# Fitting a Minibinder to a Dehydrogenase Domain

A protein surface that mixes hydrocarbon side chains with charged ones poses two problems at once. A binder must cover the nonpolar groups without crowding them, and it must compensate any polar group that it takes away from water. The target here, a semialdehyde dehydrogenase NAD-binding domain-containing protein from Pseudomonadota, presents such a surface across helices, strands and loops. All structures and binding effects below are computed, and none has been measured.

Target sequence: MKTVLILGATGQVGQALLQLALQHPEISRVVAPTRRPLPPHANLDNPLVAYEALPEDATWWKADLALCGLGTTLRQAKSQAGFFRVDHDYVLAAAGLAQRAGTPAFDLVSSLGADASSRLFYLRTKGETEQALTTLGFA

Starting binder, 91 residues: SREVRELAAGLTVMYLALVFQKAFEEGKEKLAKRILAKMKRLLSQVSEERRRKAVAAVRELWKARGKSEEEFQHMLKEVESGSAAAEKAAQ

A model of the two together, with the target as the first chain:
């Protein structure tokens, strides 16, 4: 019986992760913090948040596993700074809060093609986020 | 714990199977091969029981998206073949 925290649950990656987790027989509770409400589900806890001001004292940061689908494109972000804010800053802020709360594992699923050594800003940003997550001491 | 790591790997494999399906349908061969390599690495980290459960769960998601059993079996063969090809290319 596991609790899974899903970040970015309204994006393409996050919606897939949410559906997979809600259907998983070993997962009894899914926590999905979002800006706008999700469709209700018996196993879903859907706190409304703003990623610019994440609630640092929320008890739901503690889960058995966190899966992160946060990400944007340069077009949607409208700038390199906006892209970096979502794909790096928001991801690391959420990971830090989950780690402090005792969540033992955090996977950044949206970064599965990233390479920090890449000169392309897009791929480098996703790779730098992965490296920073590793230094937080998750398993 | 090991149980949590295996759960994470299983969920990630199931997600990657969906991404592989999209990449395959769009003709993005290099991306599809990279996804298969990641799936193979993750599957080597889980028990046989979890591997079977992950495959079963992907089958249900495939059906829910309107894909046929034949299309699912084709994807499975591509995952198995692509894993072998990705290992060979990585050597």
């Amino acid at each position: 019986m596991k609790t899974v925290l899903i970040l970015g649950a309204t994006g393409q990656v996050g919606q897939a992760l949410l559906q997979l987790a809600l259907q998983h027989p070993e997962i009894s509770r899914v926590v999905a913090p979002t800006r706008r409400p999700l469709p209700p589900h018996a196993n879903l806890d859907n706190p409304l948040v703003a990623y610019e001001a994440l609630p640092e004292d929320a008890t739901w940061w503690k889960a058995d596993l966190a899966l992160c689908g946060l990400g944007t494109t340069l077009r949607q972000a409208k700038s390199q700074a906006g892209f970096f804010r979502v794909d790096h800053d928001y991801v690391l802020a959420a990971a830090g809060l989950a780690q402090r709360a005792g969540t033992p594992a955090f996977d950044l699923v949206s970064s599965l093609g990233a390479d920090a050594s890449s000169r392309l800003f897009y791929l480098r940003t996703k790779g730098e986020t992965e490296q920073a997550l590793t230094t937080l001491g998750f398993a | 714990s090991r149980e949590v790591r295996e759960l994470a790997a299983g969920l990630t494999v199931m997600y990657l199977a969906l991404v592989f399906q999209k990449a395959f349908e769009e003709g993005k061969e290099k991306l599809a091969k990279r996804i298969l390599a990641k799936m193979k690495r993750l599957l080597s980290q889980v028990s046989e029981e979890r591997r079977r459960k992950a495959v079963a769960a992907v089958r249900e998601l495939w059906k829910a998206r309107g894909k046929s059993e034949e299309e699912f079996q084709h994807m499975l063969k591509e995952v198995e073949s692509g894993s072998a090809a990705a290992e060979k290319a990585a050597q």

Each trial makes one or two changes to the parent sequence, meaning the best binder so far.

## Trial 1: L7Y/K22S

Leu7, in the binder's first helix, lies against target Lys2, His24, Ile27 and Leu65, while binder Lys22 grazes target Gln12. With L7Y/K22S, the binder is predicted to bind far less tightly. No reliable bound structure emerges. Tyrosine may be too bulky at position 7, although the two changes are not separated.

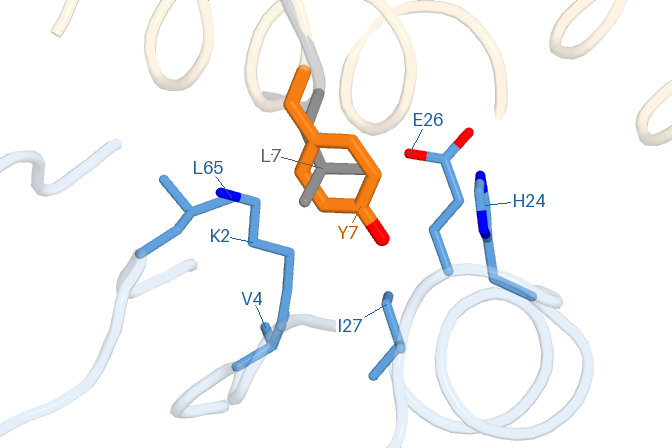
L7Y near target Lys2, His24, Ile27 and Leu65, with the old side chain gray, the new one orange and target residues blue. Each close-up shows one of several predicted models, with close polar atoms joined by dashes; the description keeps to bonds found in a majority of the models.

## Trial 2: E3D/A9K

In the first helix, Glu3 packs and forms a salt bridge with target Lys2, close to the like charge of target Glu26. Binder Ala9 has no regular partner. Against the parent sequence, E3D/A9K wins on predicted affinity and is carried forward.

Asp3 keeps the bridge and the acidic neighbor, and Lys9 makes no lasting contact. Binder Val4 gains target Asp64, while binder Leu7 loses target Leu65. These shifts do not clearly explain the gain.

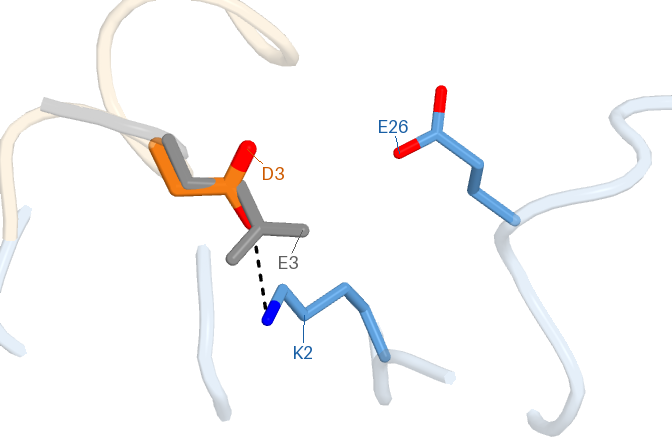
E3D beside target Lys2 and Glu26.

## Trial 3: V4S

Binder Val4 rests against target Lys2, Asp64 and Leu65. For V4S, computed binding improves, and the change is kept. Serine hydrogen-bonds to the backbone of the Asp64 loop, which valine's side chain cannot do. Binder Leu7 regains target Leu65, and binder Leu18 meets target Leu20, suggesting that a small polar residue lets the helix settle better.

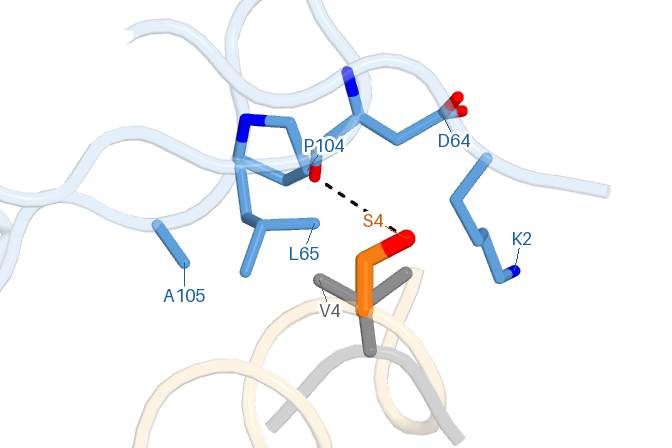
V4S among target Lys2, Asp64, Leu65 and Pro104.

## Trial 4: A8M/A54T

Binder Ala8 touches only target Leu65, and Ala54, in the third helix, has no persistent contact. Following A8M/A54T, the binder is expected to bind more tightly, and both changes enter the parent sequence.

Met8 spans target strand residues Leu65, Ala105, Phe106 and Asp107. Binder Arg5 trades target Ala105 for Ala139, and binder Met14 gains target His24. Methionine's flexible reach is a plausible cause, but neither change is tested alone.

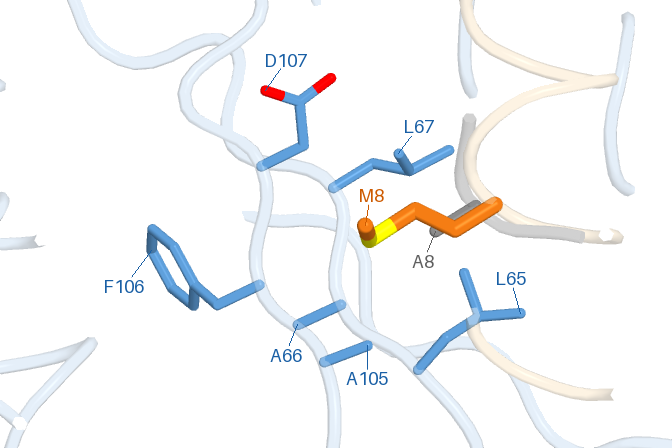
A8M against target Leu65, Ala105, Phe106 and Asp107.

## Trial 5: S4H

Binder Ser4 hydrogen-bonds to the backbone of target Asp64. With S4H, the modelled binder appears to bind less tightly. Histidine keeps that bond, adds another to Asp64, and packs against target Lys2, Asp64 and Pro104. The contacts alone do not explain the loss; accommodating and desolvating the ring may cost more than they repay.

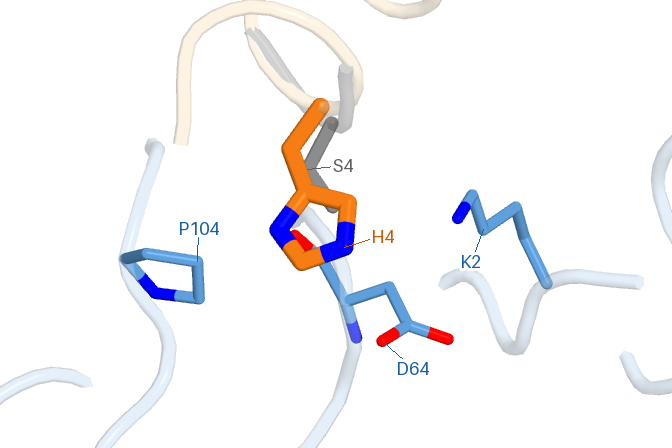
S4H beside target Lys2, Asp64 and Pro104.

## Trial 6: Y15M/L61V

Tyr15 of the first helix covers target Val13, Ala16, Leu17 and Val109, and Leu61 of the third meets target Leu20. Against the parent sequence, Y15M/L61V loses heavily on predicted affinity. Met15 misses Ala16, Val61 scarcely reaches Leu20, and binder Met14 and Leu18 lose target His24 and Leu20, respectively. Both smaller residues probably leave the target helix less well covered.

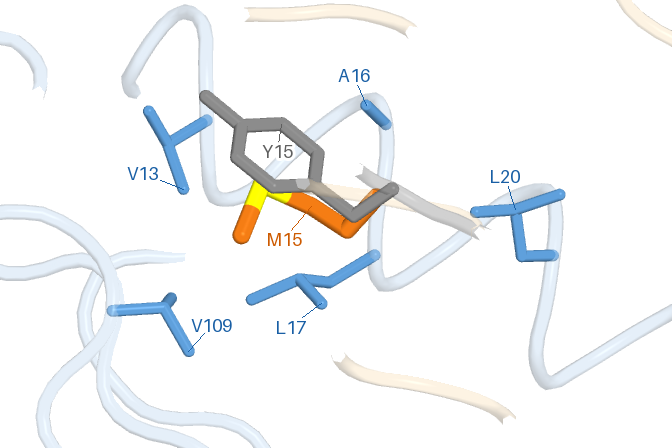
Y15M among target Val13, Ala16, Leu17 and Val109.

## Trial 7: D3P/R50K

Binder Asp3 forms a salt bridge with target Lys2, as does third-helix Arg50 with target Glu26. For D3P/R50K, computed binding weakens. Lys50 preserves its bridge, but Pro3 only brushes Lys2, and binder Met14 loses target His24. The missing charge pair is a likely contributor, though proline's constrained backbone or the lysine could also matter.

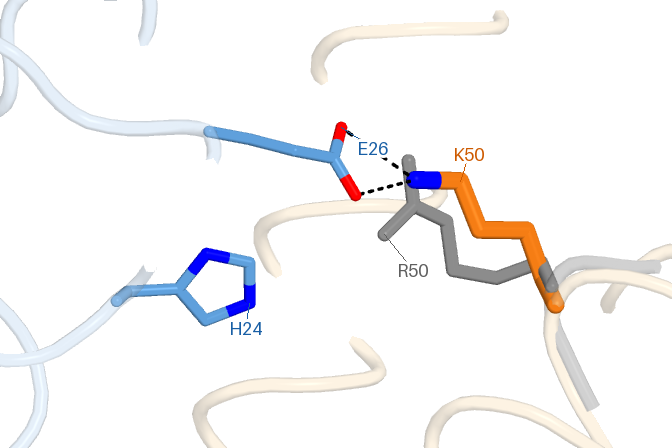
R50K near target His24 and Glu26.

## Trial 8: L7E

Binder Leu7 now contacts target Lys2, His24 and Leu65. Following L7E, the binder is expected to bind far less tightly. It cannot be placed on the target with confidence. Despite the nearby lysine, this position probably needs nonpolar packing, and a carboxylate is costly to remove from water.

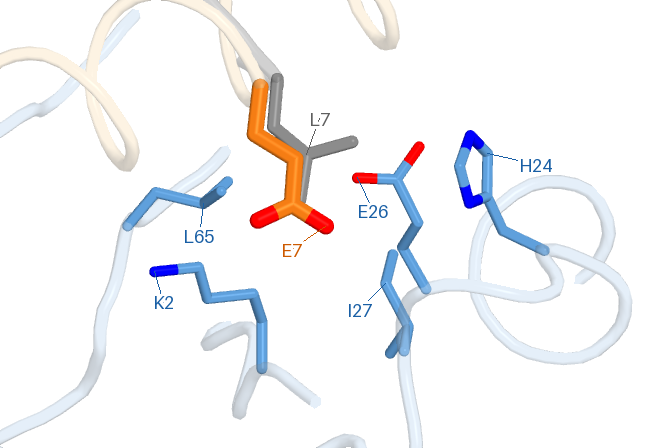
L7E, overlaid on the parent sequence's pose, near target Lys2, His24, Glu26 and Leu65.

## Trial 9: L11K/L31A

Leu11 of the first helix sits among target Leu20, His24, Ile27 and Leu67, and Leu31 of the second touches target Leu112. With L11K/L31A, the binder is predicted to bind much less tightly. No dependable complex results. Placing a charge in a largely nonpolar pocket is the likely fault, although trimming Leu31 may contribute.

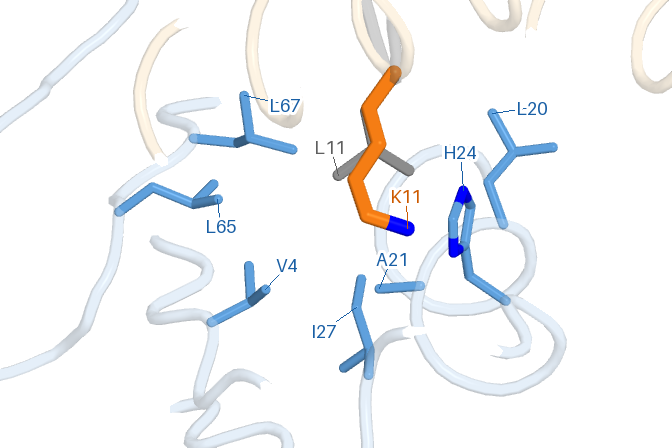
L11K, overlaid on the parent sequence's pose, among target Leu20, His24, Ile27 and Leu67.

## Trial 10: R5I

Binder Arg5 lies against target loop residue Ala139 and hydrogen-bonds to its backbone. Against the parent sequence, R5I roughly ties on predicted affinity, and arginine stays. Isoleucine retains the packing without the bond, which suggests that the bond offers little advantage over one made with water.

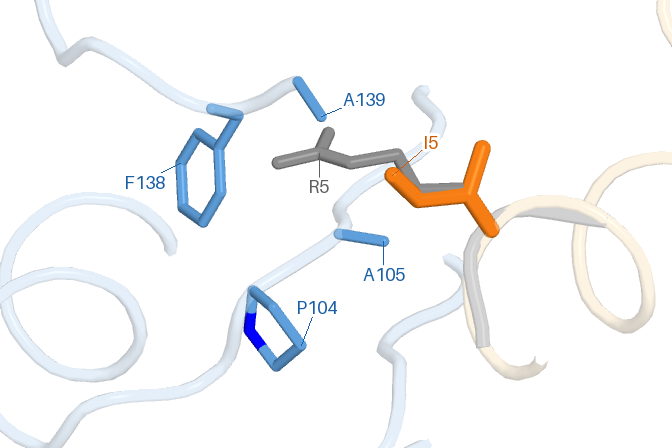
R5I near target Pro104, Ala105, Phe138 and Ala139.

## Trial 11: L11W

Here binder Leu11 alone is replaced, in its pocket of target Leu20, His24, Ile27 and Leu67. For L11W, computed binding weakens sharply. Tryptophan keeps these partners and adds target Ala21, but binder Arg5 loses target Ala139 and binder Leu7 loses target His24. The large ring seems to fit only by disturbing the rest of the helix.

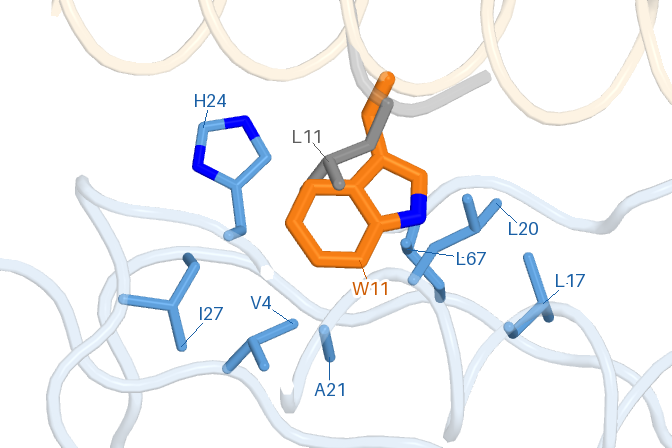
L11W among target Leu20, Ala21, His24, Ile27 and Leu67.

## Trial 12: L7Y/R34H

Binder Leu7 meets target Lys2, His24 and Leu65, while second-helix Arg34 skims target Gly113. Following L7Y/R34H, the binder is expected to bind far less tightly. Its placement is uncertain, as in trial 1. The same result with two different peripheral changes points toward tyrosine's bulk, without isolating it.

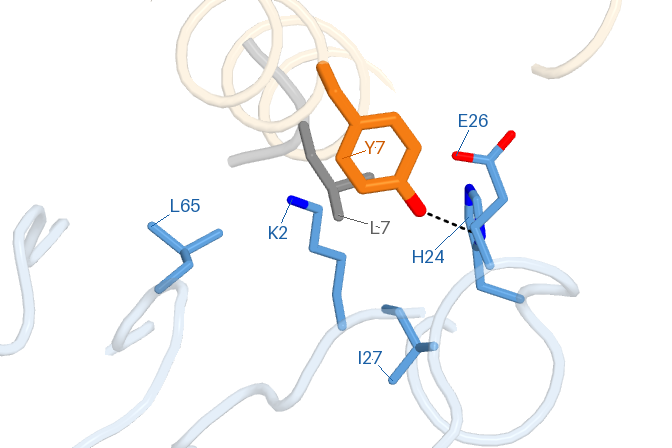
L7Y beside target Lys2, His24, Ile27 and Leu65.

## Trial 13: S4Y/R5W

Binder Ser4 and Arg5 hydrogen-bond to the target backbone at Asp64 and Ala139, respectively. With S4Y/R5W, the modelled binder appears to bind less tightly. Tyr4 lies against target Lys2, Asp64 and Pro104, and Trp5 against target Ala105 and Ala139, but both bonds disappear. Since R5I tolerates losing its bond and S4H is unfavorable, bulk at position 4 is the likelier cause.

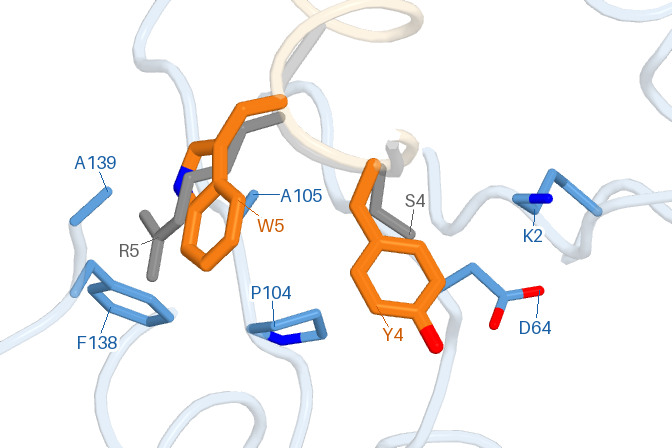
S4Y/R5W near target Lys2, Asp64, Pro104, Ala105 and Ala139.

## Trial 14: R5N

Binder Arg5, the partner of target Ala139, is exchanged for a short, neutral amide. Against the parent sequence, R5N is about level on predicted affinity and is not adopted. Asparagine leaves Ala139 and makes only glancing contact with target Pro104 and Ala105. Even the packing at position 5 therefore seems dispensable.

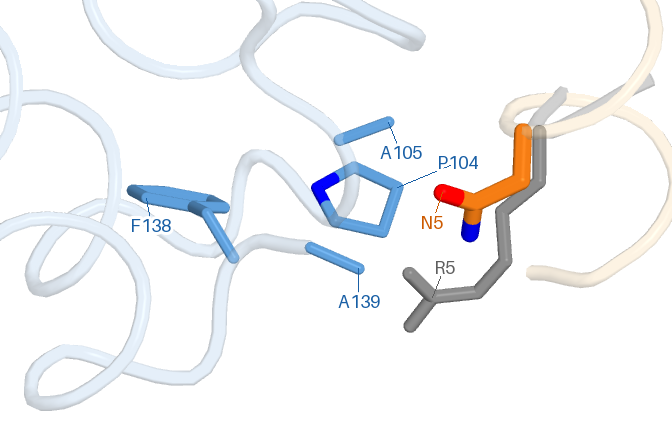
R5N beside target Pro104, Ala105 and Ala139.

## Trial 15: L11Y/R50T

Binder Leu11 fills the pocket around target Leu20 and Leu67, and binder Arg50 pairs with target Glu26. For L11Y/R50T, computed binding is greatly weakened. No trustworthy arrangement remains to inspect. Tyrosine plausibly overfills the pocket, while uncharged threonine cannot supply a salt bridge.

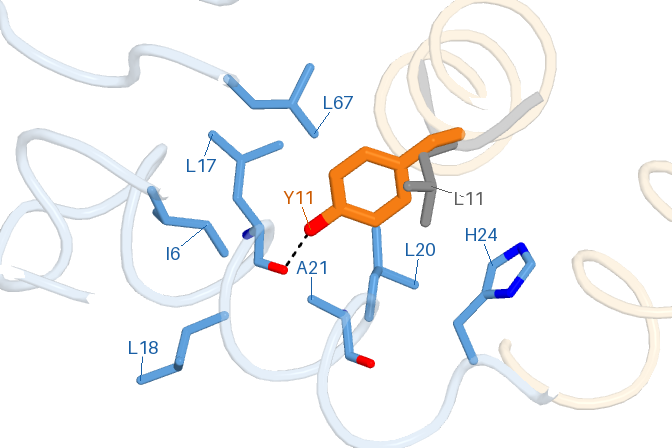
L11Y among target Leu17, Leu20, Ala21, His24 and Leu67.

## Trial 16: M8D/K53E

Binder Met8 stretches over target Leu65, Ala105, Phe106 and Asp107, and third-helix Lys53 just reaches target Glu26. Following M8D/K53E, the binder is expected to bind less tightly. Asp8 loses Ala105 and Phe106, and binder Arg5 and Met14 also shed contacts. With Asp8 near Asp107 and Glu53 near Glu26, charge repulsion probably compounds the reduced packing.

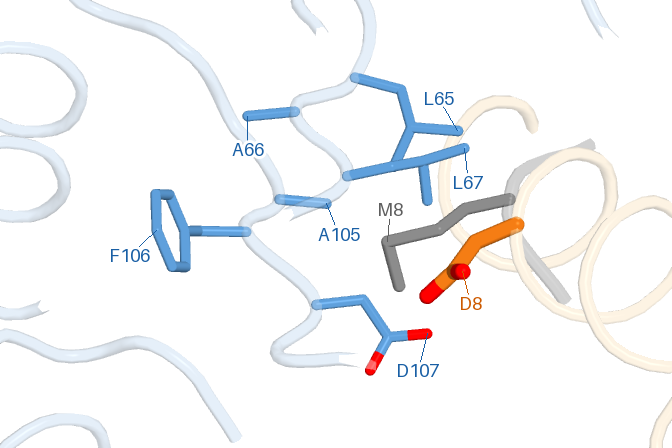
M8D against target Leu65, Ala105, Phe106 and Asp107.

## Trial 17: M8F/L36I

Binder Met8 lies across the target strands, whereas second-helix Leu36 has no consistent target contact. With M8F/L36I, the binder is predicted to bind far less tightly. Phe8 touches target Leu67 and Asp107 but abandons Leu65, Ala105 and Phe106. A rigid ring may be unable to follow methionine's path, though Ile36 could also disturb the binder's own fold.

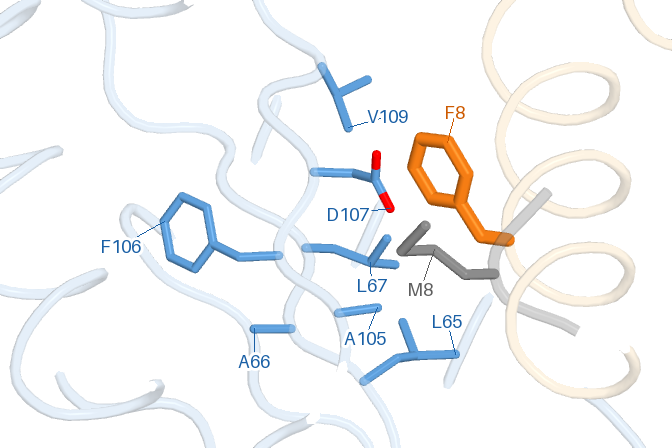
M8F near target Leu65, Leu67, Ala105 and Asp107.

## Trial 18: M14I/R50T

Binder Met14 contacts target Leu20 and His24, and binder Arg50 bridges to target Glu26. Against the parent sequence, M14I/R50T loses by a wide margin on predicted affinity.

Ile14 keeps only Leu20, and Thr50 has no stable partner. Binder Lys53 takes over the Glu26 bridge, but binder Asp3 loses its bridge to target Lys2. Isoleucine's shorter reach and the rearranged charges may both contribute.

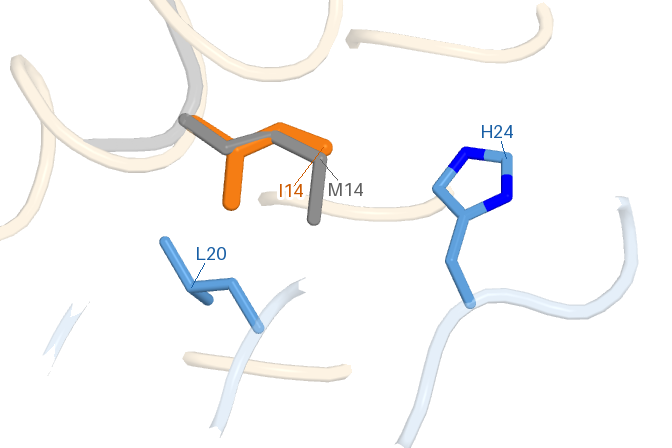
M14I beside target Leu20 and His24.

## Trial 19: L11A/L31Y

Binder Leu11 engages target Leu20, His24, Ile27 and Leu67, and binder Leu31 rests on target Leu112. For L11A/L31Y, computed binding falls steeply. Ala11 hardly reaches Leu67, Tyr31 only grazes Leu112, and binder Met14 loses His24. Alanine probably leaves the pocket underfilled, although the tyrosine may share responsibility.

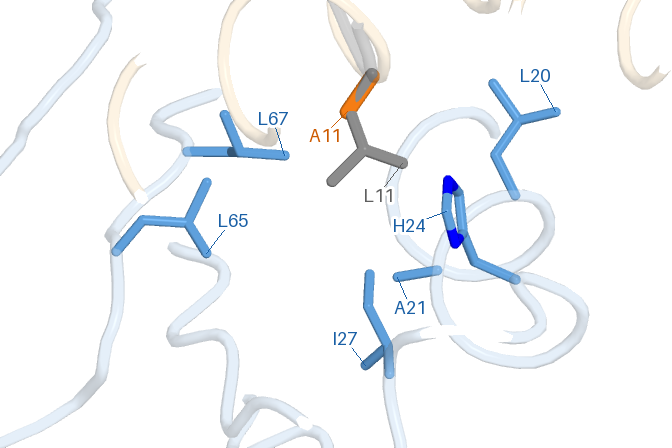
L11A among target Leu20, His24, Ile27 and Leu67.

## What the target asks of a binder

The best design is the parent sequence established in trial 4, carrying E3D/V4S/A8M/A9K/A54T. It is predicted to bind far better than the start, and its interface is modelled with confidence.

Final sequence: SRDSRELMKGLTVMYLALVFQKAFEEGKEKLAKRILAKMKRLLSQVSEERRRKTVAAVRELWKARGKSEEEFQHMLKEVESGSAAAEKAAQ

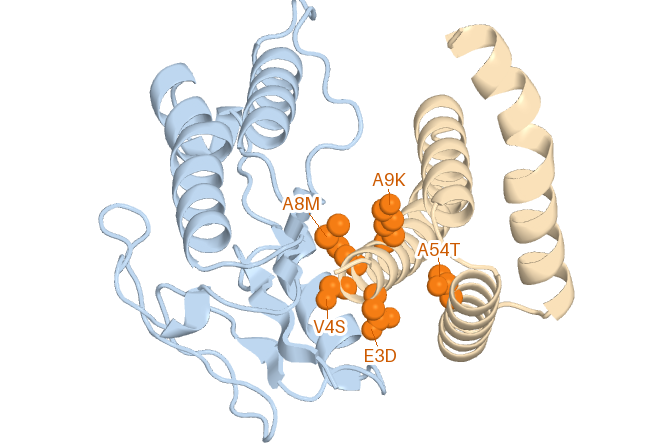
The whole final complex, with the target pale blue, the binder pale orange and side chains that differ from the start as orange spheres.

The predictions favor a first helix with a closely fitted nonpolar face. Leucine is preferred at binder positions 7 and 11, where every variant bearing a charged or aromatic residue fares far worse, as does the one with Ala11. Flexible Met8 suits the target strands better than the alternatives tried. Binder Met14 and Tyr15, supported by Leu18 and Leu61, cover the target helix, while binder Leu31 and Ile35 meet target Leu112. Where these supporting positions and Met8 are tested, the evidence comes from paired changes.

Around this core, the predictions favor a small hydrogen-bonding residue at binder position 4, an acid at 3 facing target Lys2, and a base at 50 facing target Glu26. Binder Thr12 hydrogen-bonds to target Asp107 but is untested, and binder position 5 tolerates both isoleucine and asparagine. The features to avoid are rings at binder positions 4, 7, 8 and 11, shortened or charged side chains in the nonpolar core, and additional acids beside target Glu26 or Asp107.